# A minibinder interface with a Microbacterium DUF4352 protein

The target is a DUF4352 domain-containing protein from Microbacterium, possibly a single domain of it: MTYGDGVVLRISSVTYGSETAQGPGAATGREFARISLELTNGSDGEIDVSSTVVTVLDSSGARLVPVYTTESGARDFAGTVGPAAITTAVYAVAAPADHSTPLTIVVDFDAVHTSAVFRGALS

The starting design is a 66-residue minibinder: QSEAFISVAGYLRYLRKAFRRGKAEPPENMEEYLREQKKDLELSDEEWEELVKIAEEIREEWLRSQ

Structure prediction before any mutation:
């Protein structure tokens, strides 16, 4: 998605994984969808992305639960992005049962830009 | 702090942001909600109690902002 001020937000990849760790605190066998995001600040001001909310909906409109295990690789957007700078993040959610199911990904990275909405089977 | 604790703490950080931004609303019972959403994780009683306290604080913060 490209904003009128030159900000660009894109999904750089969507991958699926499973928890394989054993022992205390493990969620072995749980599948997750890992969504990599890239924000390019083509505007002339700084953007504070520290309050970013990413919402992932399955085909029924139900929210998929965020996953913050080490194996998921989840790493939220953080800090500020200066003019011409690029930042990345990884958001992970519990996977839908069928990976071919269309997902809706809504990214709200700050208070002044409208939601970025991405839709489709992201396998 | 265990991997499970870190994982649930990360989820609570996400929820706080979502509630503050008006992108979601907390349920009436935060402990039951958290238990259902993260039931596959093994946490000590002490770790669980700490996380539930944080979840309740997040809901109270949301109530004050209404």
């Amino acid at each position: 998605m490209t904003y009128g001020d030159g900000v660009v937000l894109r999904i750089s990849s969507v991958t699926y994984g499973s928890e394989t760790a054993q022992g205390p605190g493990a969620a072995t066998g749980r599948e997750f969808a890992r969504i990599s995001l890239e924000l390019t600040n083509g505007s002339d001001g700084e953007i504070d992305v520290s309050s970013t909310v990413v919402t992932v909906l399955d085909s029924s409109g139900a929210r998929l639960v965020p996953v913050y295990t080490t194996e998921s690789g989840a790493r939220d957007f953080a800090g500020t992005v200066g003019p011409a700078a690029i930042t990345t993040a990884v958001y992970a959610v519990a996977a839908p049962a069928d990976h071919s199911t269309p997902l809706t990904i809504v990214v709200d990275f700050d208070a002044v830009h409208t939601s970025a909405v991405f839709r489709g089977a992201l396998s | 702090q265990s991997e499970a604790f870190i994982s649930v703490a990360g989820y609570l950080r996400y929820l706080r942001k979502a509630f503050r931004r008006g992108k979601a609303e907390p349920p009436e019972n935060m402990e039951e909600y958290l238990r259902e959403q993260k039931k596959d994780l093994e946490l000590s009683d002490e770790e669980w109690e700490e996380l539930v306290k944080i979840a309740e604080e997040i809901r109270e913060e949301w109530l004050r902002s209404q």

The target site combines nonpolar residues (Val53, Val65, Pro66), aspartates (Asp76, Asp108, Asp110) and accessible backbone groups, along with a patch formed by Gly25, Ala27, Arg30 and Thr69. The binder meets it with helix 1, helix 2 and the loop after each.

All structures and effects on binding are computed rather than measured, and may be mistaken. Each candidate is made from the incumbent, the best design so far, and compared with it.

## The two helices and the loop between them

The first candidate carries S7Q, at a helix 1 serine that rests against target Thr69. Predicted affinity falls sharply, and the starting design stays. Gln7 still touches Thr69, but binder Lys17 loses its packing against target Ser51. The longer side chain may shift how the helix sits.

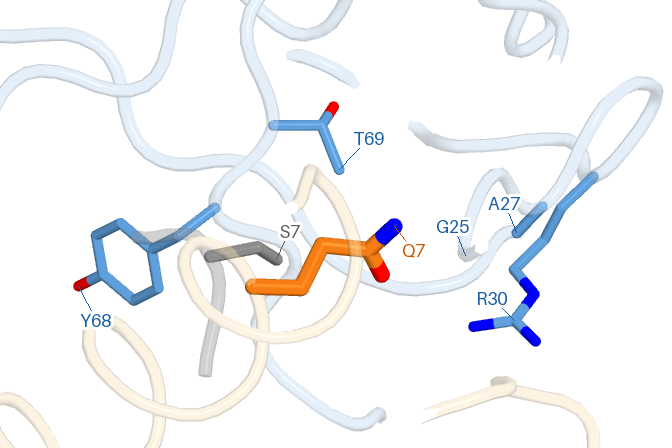
S7Q near target Tyr68 and Thr69, with the old side chain gray, the new one orange and target residues blue. Here and below, any dashes link polar atoms that lie close in one sampled model; the text counts only contacts that most of the models share.

K38P and E42D come together. Binder Lys38, in helix 2, hydrogen-bonds to the backbone of target Pro66, while the loop residue Glu42 grazes target Pro24 and Gly25. The pair is far inferior by the score and is dropped. No reliable bound structure emerges. Proline cannot supply lysine's hydrogen bond and tends to disrupt helices, but this candidate does not separate the two mutations.

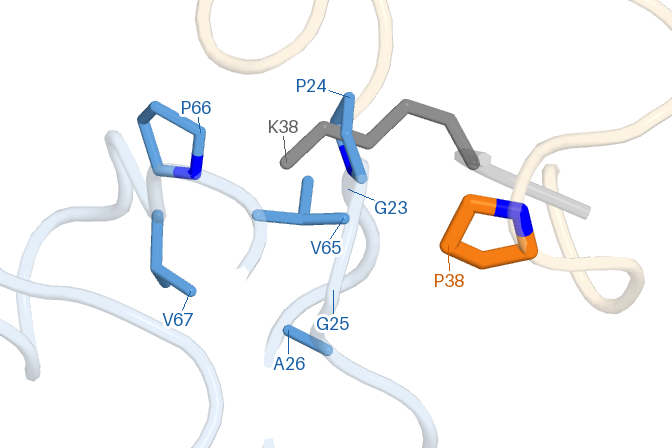
K38P with target Gly25, Val65 and Pro66.

R21Q replaces a helix 1 arginine that hydrogen-bonds to the target backbone at Ser51, Asp108 and Asp110 and lies against Val53 and Asp110. The modelled interaction gets weaker, so arginine stays. The binder adopts a different pose, with Gln21 bonding to the backbone of target Ser50 and both bonding to and touching Ser51. Glutamine probably lacks the reach and the donors to bridge arginine's partners.

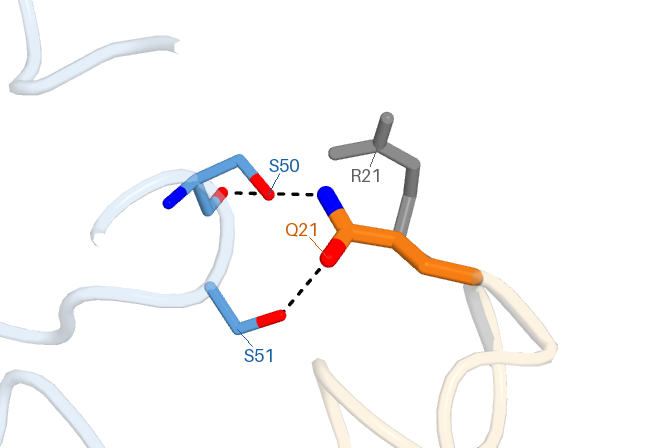
R21Q with target Ser50 and Ser51, the old binder superimposed on the new pose.

In the loop after helix 1, A24L alters an alanine that only brushes target Arg63. Predicted affinity rises, and this candidate becomes the incumbent. Leu24 packs against Arg63. An arginine has a nonpolar stem beneath its charged tip, and the larger leucine plausibly covers surface there that alanine cannot reach.

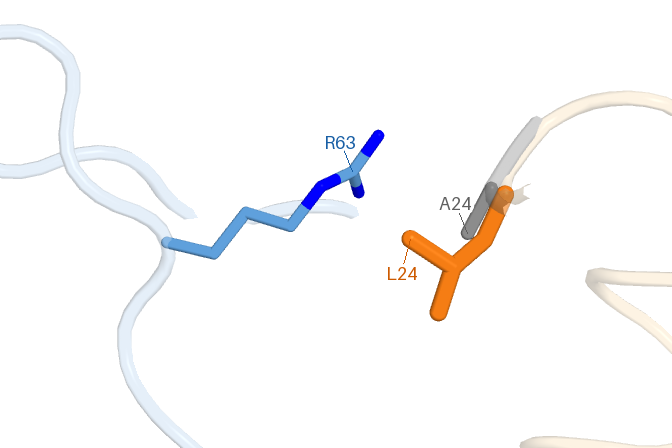
A24L beside target Arg63.

## The binding face of helix 1

S7A removes the hydroxyl from the binder serine next to target Thr69. The candidate is inferior by the score and is set aside. Ala7 keeps the Thr69 contact, while binder Ala4 loses its packing against target Gly25. Since glutamine also fares worse, a small polar residue may suit this position, though the contacts show no specific role for the hydroxyl.

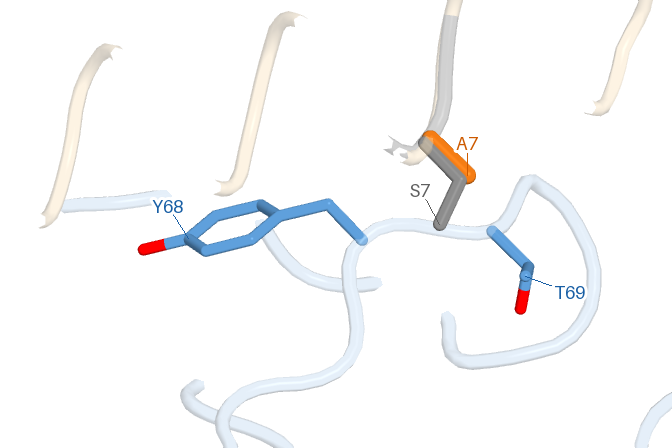
S7A with target Tyr68 and Thr69.

The next candidate makes two charge-preserving mutations, E3D and R21K. Binder Glu3 hydrogen-bonds to target Thr70, and Arg21 links the target backbone at Ser51, Asp108 and Asp110. Predicted affinity drops steeply, and neither is kept. The binder cannot be placed with confidence. Aspartate is shorter than glutamate, and lysine lacks arginine's flat array of hydrogen-bond donors, so either change could be responsible.

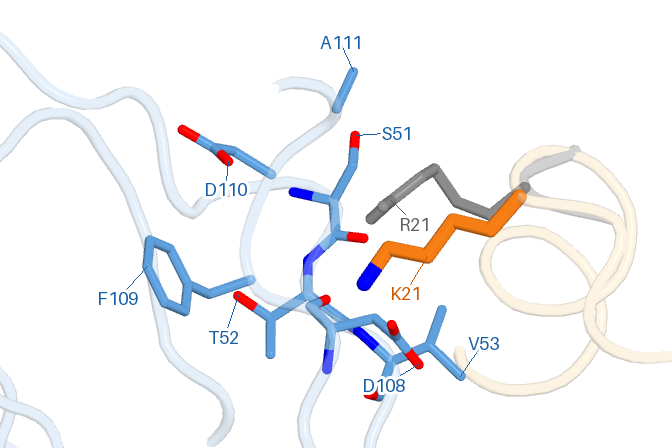
R21K with target Ser51, Asp108 and Asp110, the variant overlaid on the earlier design's pose.

R21L, made alone, puts leucine in place of that backbone-bonding arginine. The modelled interaction gets much weaker, leaving the incumbent unchanged. The bound arrangement is uncertain. Leucine might suit target Val53, but its side chain has neither hydrogen-bond donors nor a positive charge to complement the nearby aspartates, which likely explains the loss.

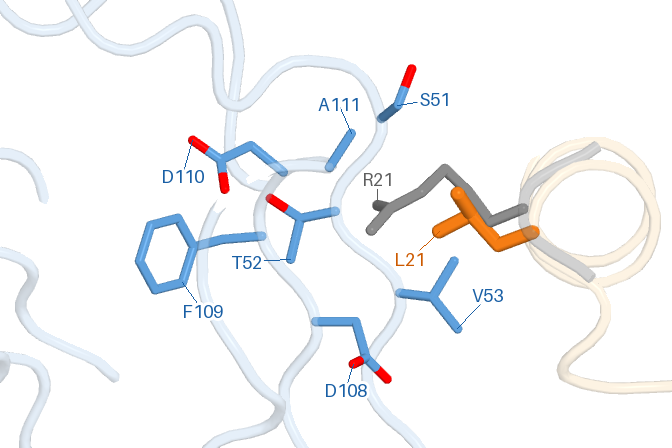
R21L with target Val53, Asp108 and Asp110.

Y11L and R21Y together change the binder tyrosine lying on target Val65 and Pro66 and the arginine spanning target Ser51, Asp108 and Asp110. By the score the result is far inferior, and it is discarded. There is no dependable pose to inspect. Leucine offers less flat surface than tyrosine, and a single hydroxyl is unlikely to replace arginine's bonds, but the share of each mutation is unknown.

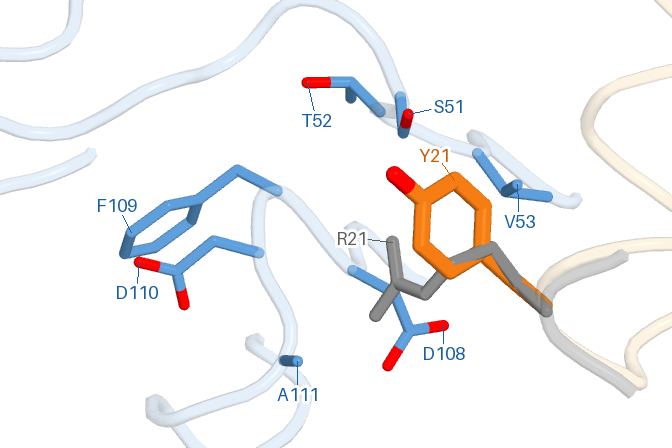
R21Y with target Ser51, Val53 and Asp110, the variant overlaid on the earlier design's pose.

S7M is paired with Y14I. Binder Ser7 touches target Thr69, while Tyr14 nestles among target Val53, Pro66 and Tyr68 and hydrogen-bonds to the Val54 backbone. Predicted affinity falls by a wide margin, and the incumbent stands. The prediction settles on no trustworthy complex. Isoleucine lacks both the ring and the hydroxyl of tyrosine, though a long side chain at position 7 may also contribute.

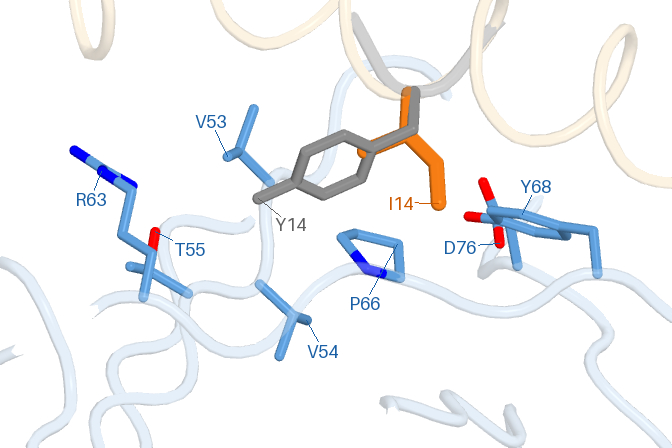
Y14I with target Val53, Val54, Pro66 and Tyr68, the variant overlaid on the earlier design's pose.

## The loop contacts

K23N changes a binder loop lysine that lies against target Val53 and Asp108, forms a salt bridge with Asp108 and bonds through its own backbone to Arg63. The modelled interaction becomes much weaker, and lysine is retained. Asn23 keeps the Val53 and Arg63 contacts but trades the salt bridge for a hydrogen bond. Binder Tyr14 loses its contact with target Val53 and its bond to Val54, while binder Arg21 loses its bond to target Ser51 and gains packing against Asp108. Lysine's particular length and charge may help seat these other residues.

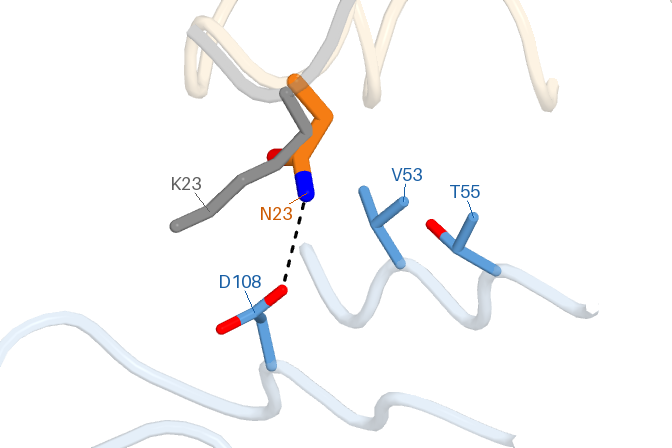
K23N with target Val53, Thr55 and Asp108.

In the loop after helix 2, L41Y replaces a leucine that contacts target Ala27. This candidate is superior by the score and takes over as incumbent, carrying A24L with it. Tyr41 packs against target Thr69. Its longer, broader side chain plausibly fits this partly polar patch better than leucine does.

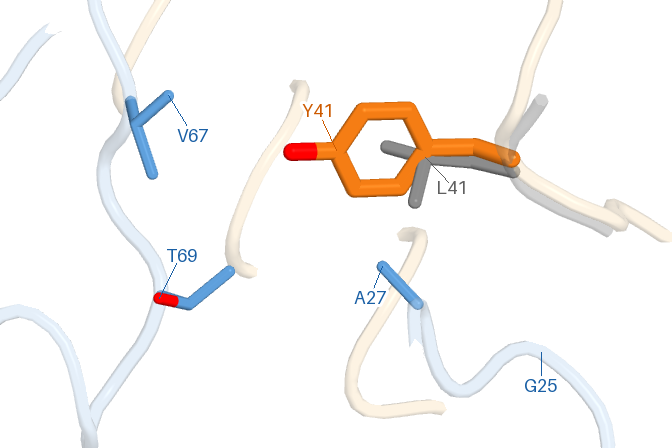
L41Y with target Gly25, Ala27 and Thr69.

K23R keeps the positive charge of the binder lysine paired with target Asp108. Predicted affinity falls sharply, and the mutation is not adopted. Arg23 makes the same contacts as lysine, salt bridge included, so these do not explain the result. As with asparagine, however, binder Tyr14 loses its packing against target Val53 and its bond to Val54. Charge alone appears insufficient, and the bulkier tip may unsettle helix 1.

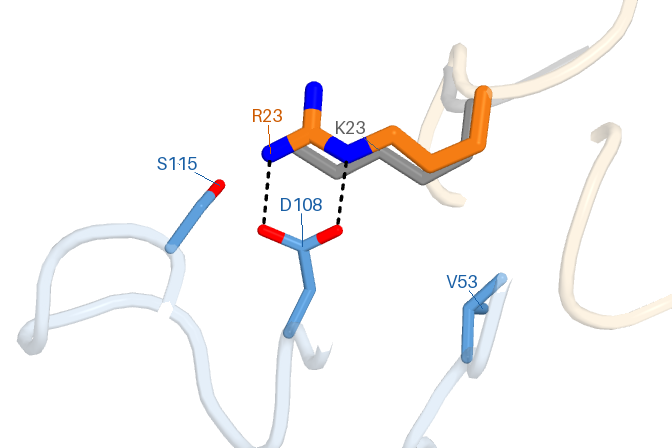
K23R with target Val53, Asp108 and Ser115.

K23Q puts a neutral amide where the lysine meets target Val53 and Asp108. The candidate proves far inferior by the score, so Lys23 remains. No convincing placement of the binder is found. Taken together, the three substitutions suggest that the position needs both lysine's charge and its slender shape.

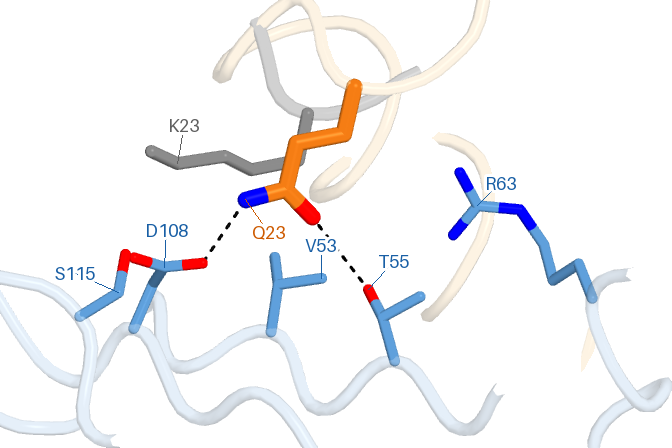
K23Q with target Val53, Arg63 and Asp108.

## Position 21 and the helix 2 region

R21L returns, now in the incumbent containing Tyr41, where Arg21 still bonds to the backbone of target Ser51, Asp108 and Asp110. Once more the modelled interaction is much weaker, and the mutation is rejected. The pose is again unresolved, consistent with a nonpolar side chain being unable to satisfy these backbone groups.

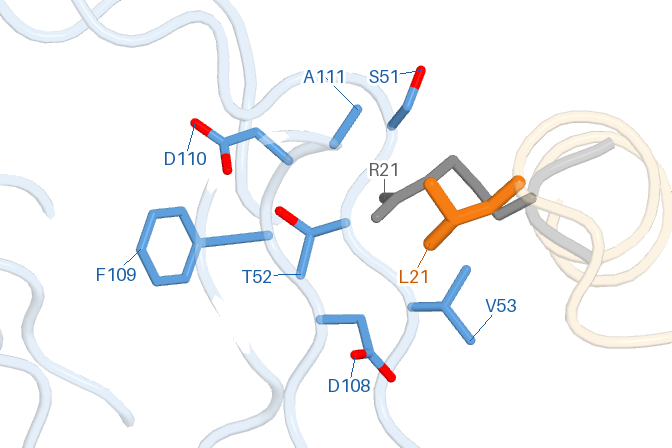
R21L with target Ser51, Asp108 and Asp110.

R21Q is also applied to this incumbent, replacing the same bridging arginine. The fall in predicted affinity is large this time, and arginine is kept. Gln21 bonds only to the backbone of target Ser51, and binder Tyr14 gives up its contact with target Val53 and its bond to Val54. Glutamine seems able to hold just one side of the gap that arginine spans.

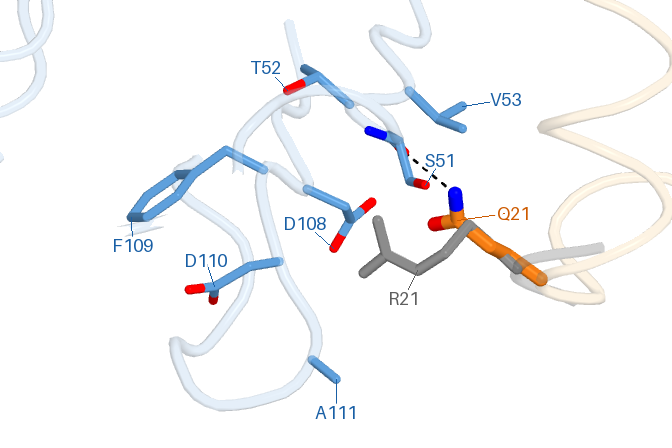
R21Q with target Ser51, Val53, Asp108 and Asp110.

K38Q is combined with E42D. In the incumbent, Lys38 rests on target Val65 and bonds to the Pro66 backbone, while Glu42 makes only glancing contact with target Gly25. The modelled interaction gets stronger, and both mutations are carried forward. Gln38 scarcely reaches Val65 and Pro66, but the backbone of Asp42 now hydrogen-bonds to that of Gly25. Binder Tyr41 also gains packing and a hydrogen bond with target Arg30. The loop may settle closer to the target, though neither mutation can be credited alone. E42D also accompanied K38P, which points to proline as the earlier problem, although the parent designs differ.

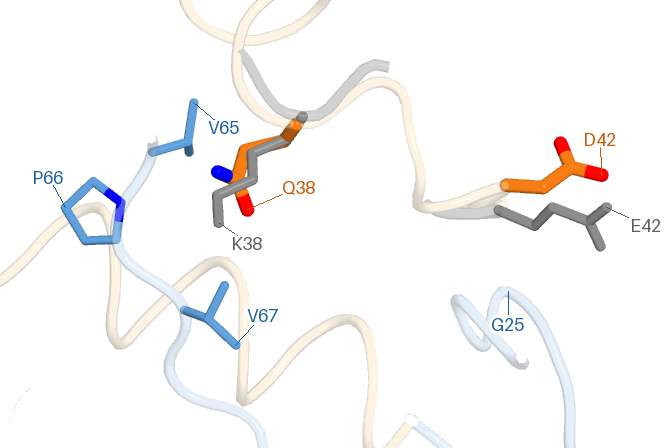
K38Q and E42D with target Gly25, Val65 and Pro66.

## The whole interface

The best design overall carries A24L, K38Q, L41Y and E42D: QSEAFISVAGYLRYLRKAFRRGKLEPPENMEEYLREQQKDYDLSDEEWEELVKIAEEIREEWLRSQ

It is far superior to the starting design by the score, and its interface is predicted with confidence.

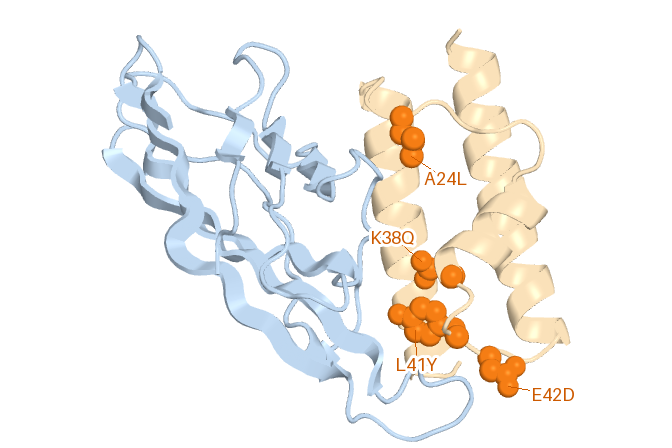
The final complex, with the target pale blue, the binder pale orange and side chains that differ from the start as orange spheres.

The predictions favor a binder anchored by Arg21, which donates hydrogen bonds to the target backbone at Ser51, Asp108 and Asp110, and by Lys23, which pairs with target Asp108. They also prefer a small serine at binder position 7 to alanine or glutamine. Binder Tyr11 and Tyr14 cover the nonpolar surface around target Val53, Val65 and Pro66 and appear worth keeping, although neither is mutated alone. Several candidates with much lower predicted affinity lose the bond from Tyr14 to target Val54.

The predicted gains lie around this core: leucine at binder position 24 against target Arg63, tyrosine at 41 against target Thr69 and Arg30, and the Gln38 and Asp42 pair, with its backbone bond to target Gly25. The predictions disfavor replacing Arg21 or Lys23, even with charge preserved at position 23, and, less certainly, placing proline in helix 2.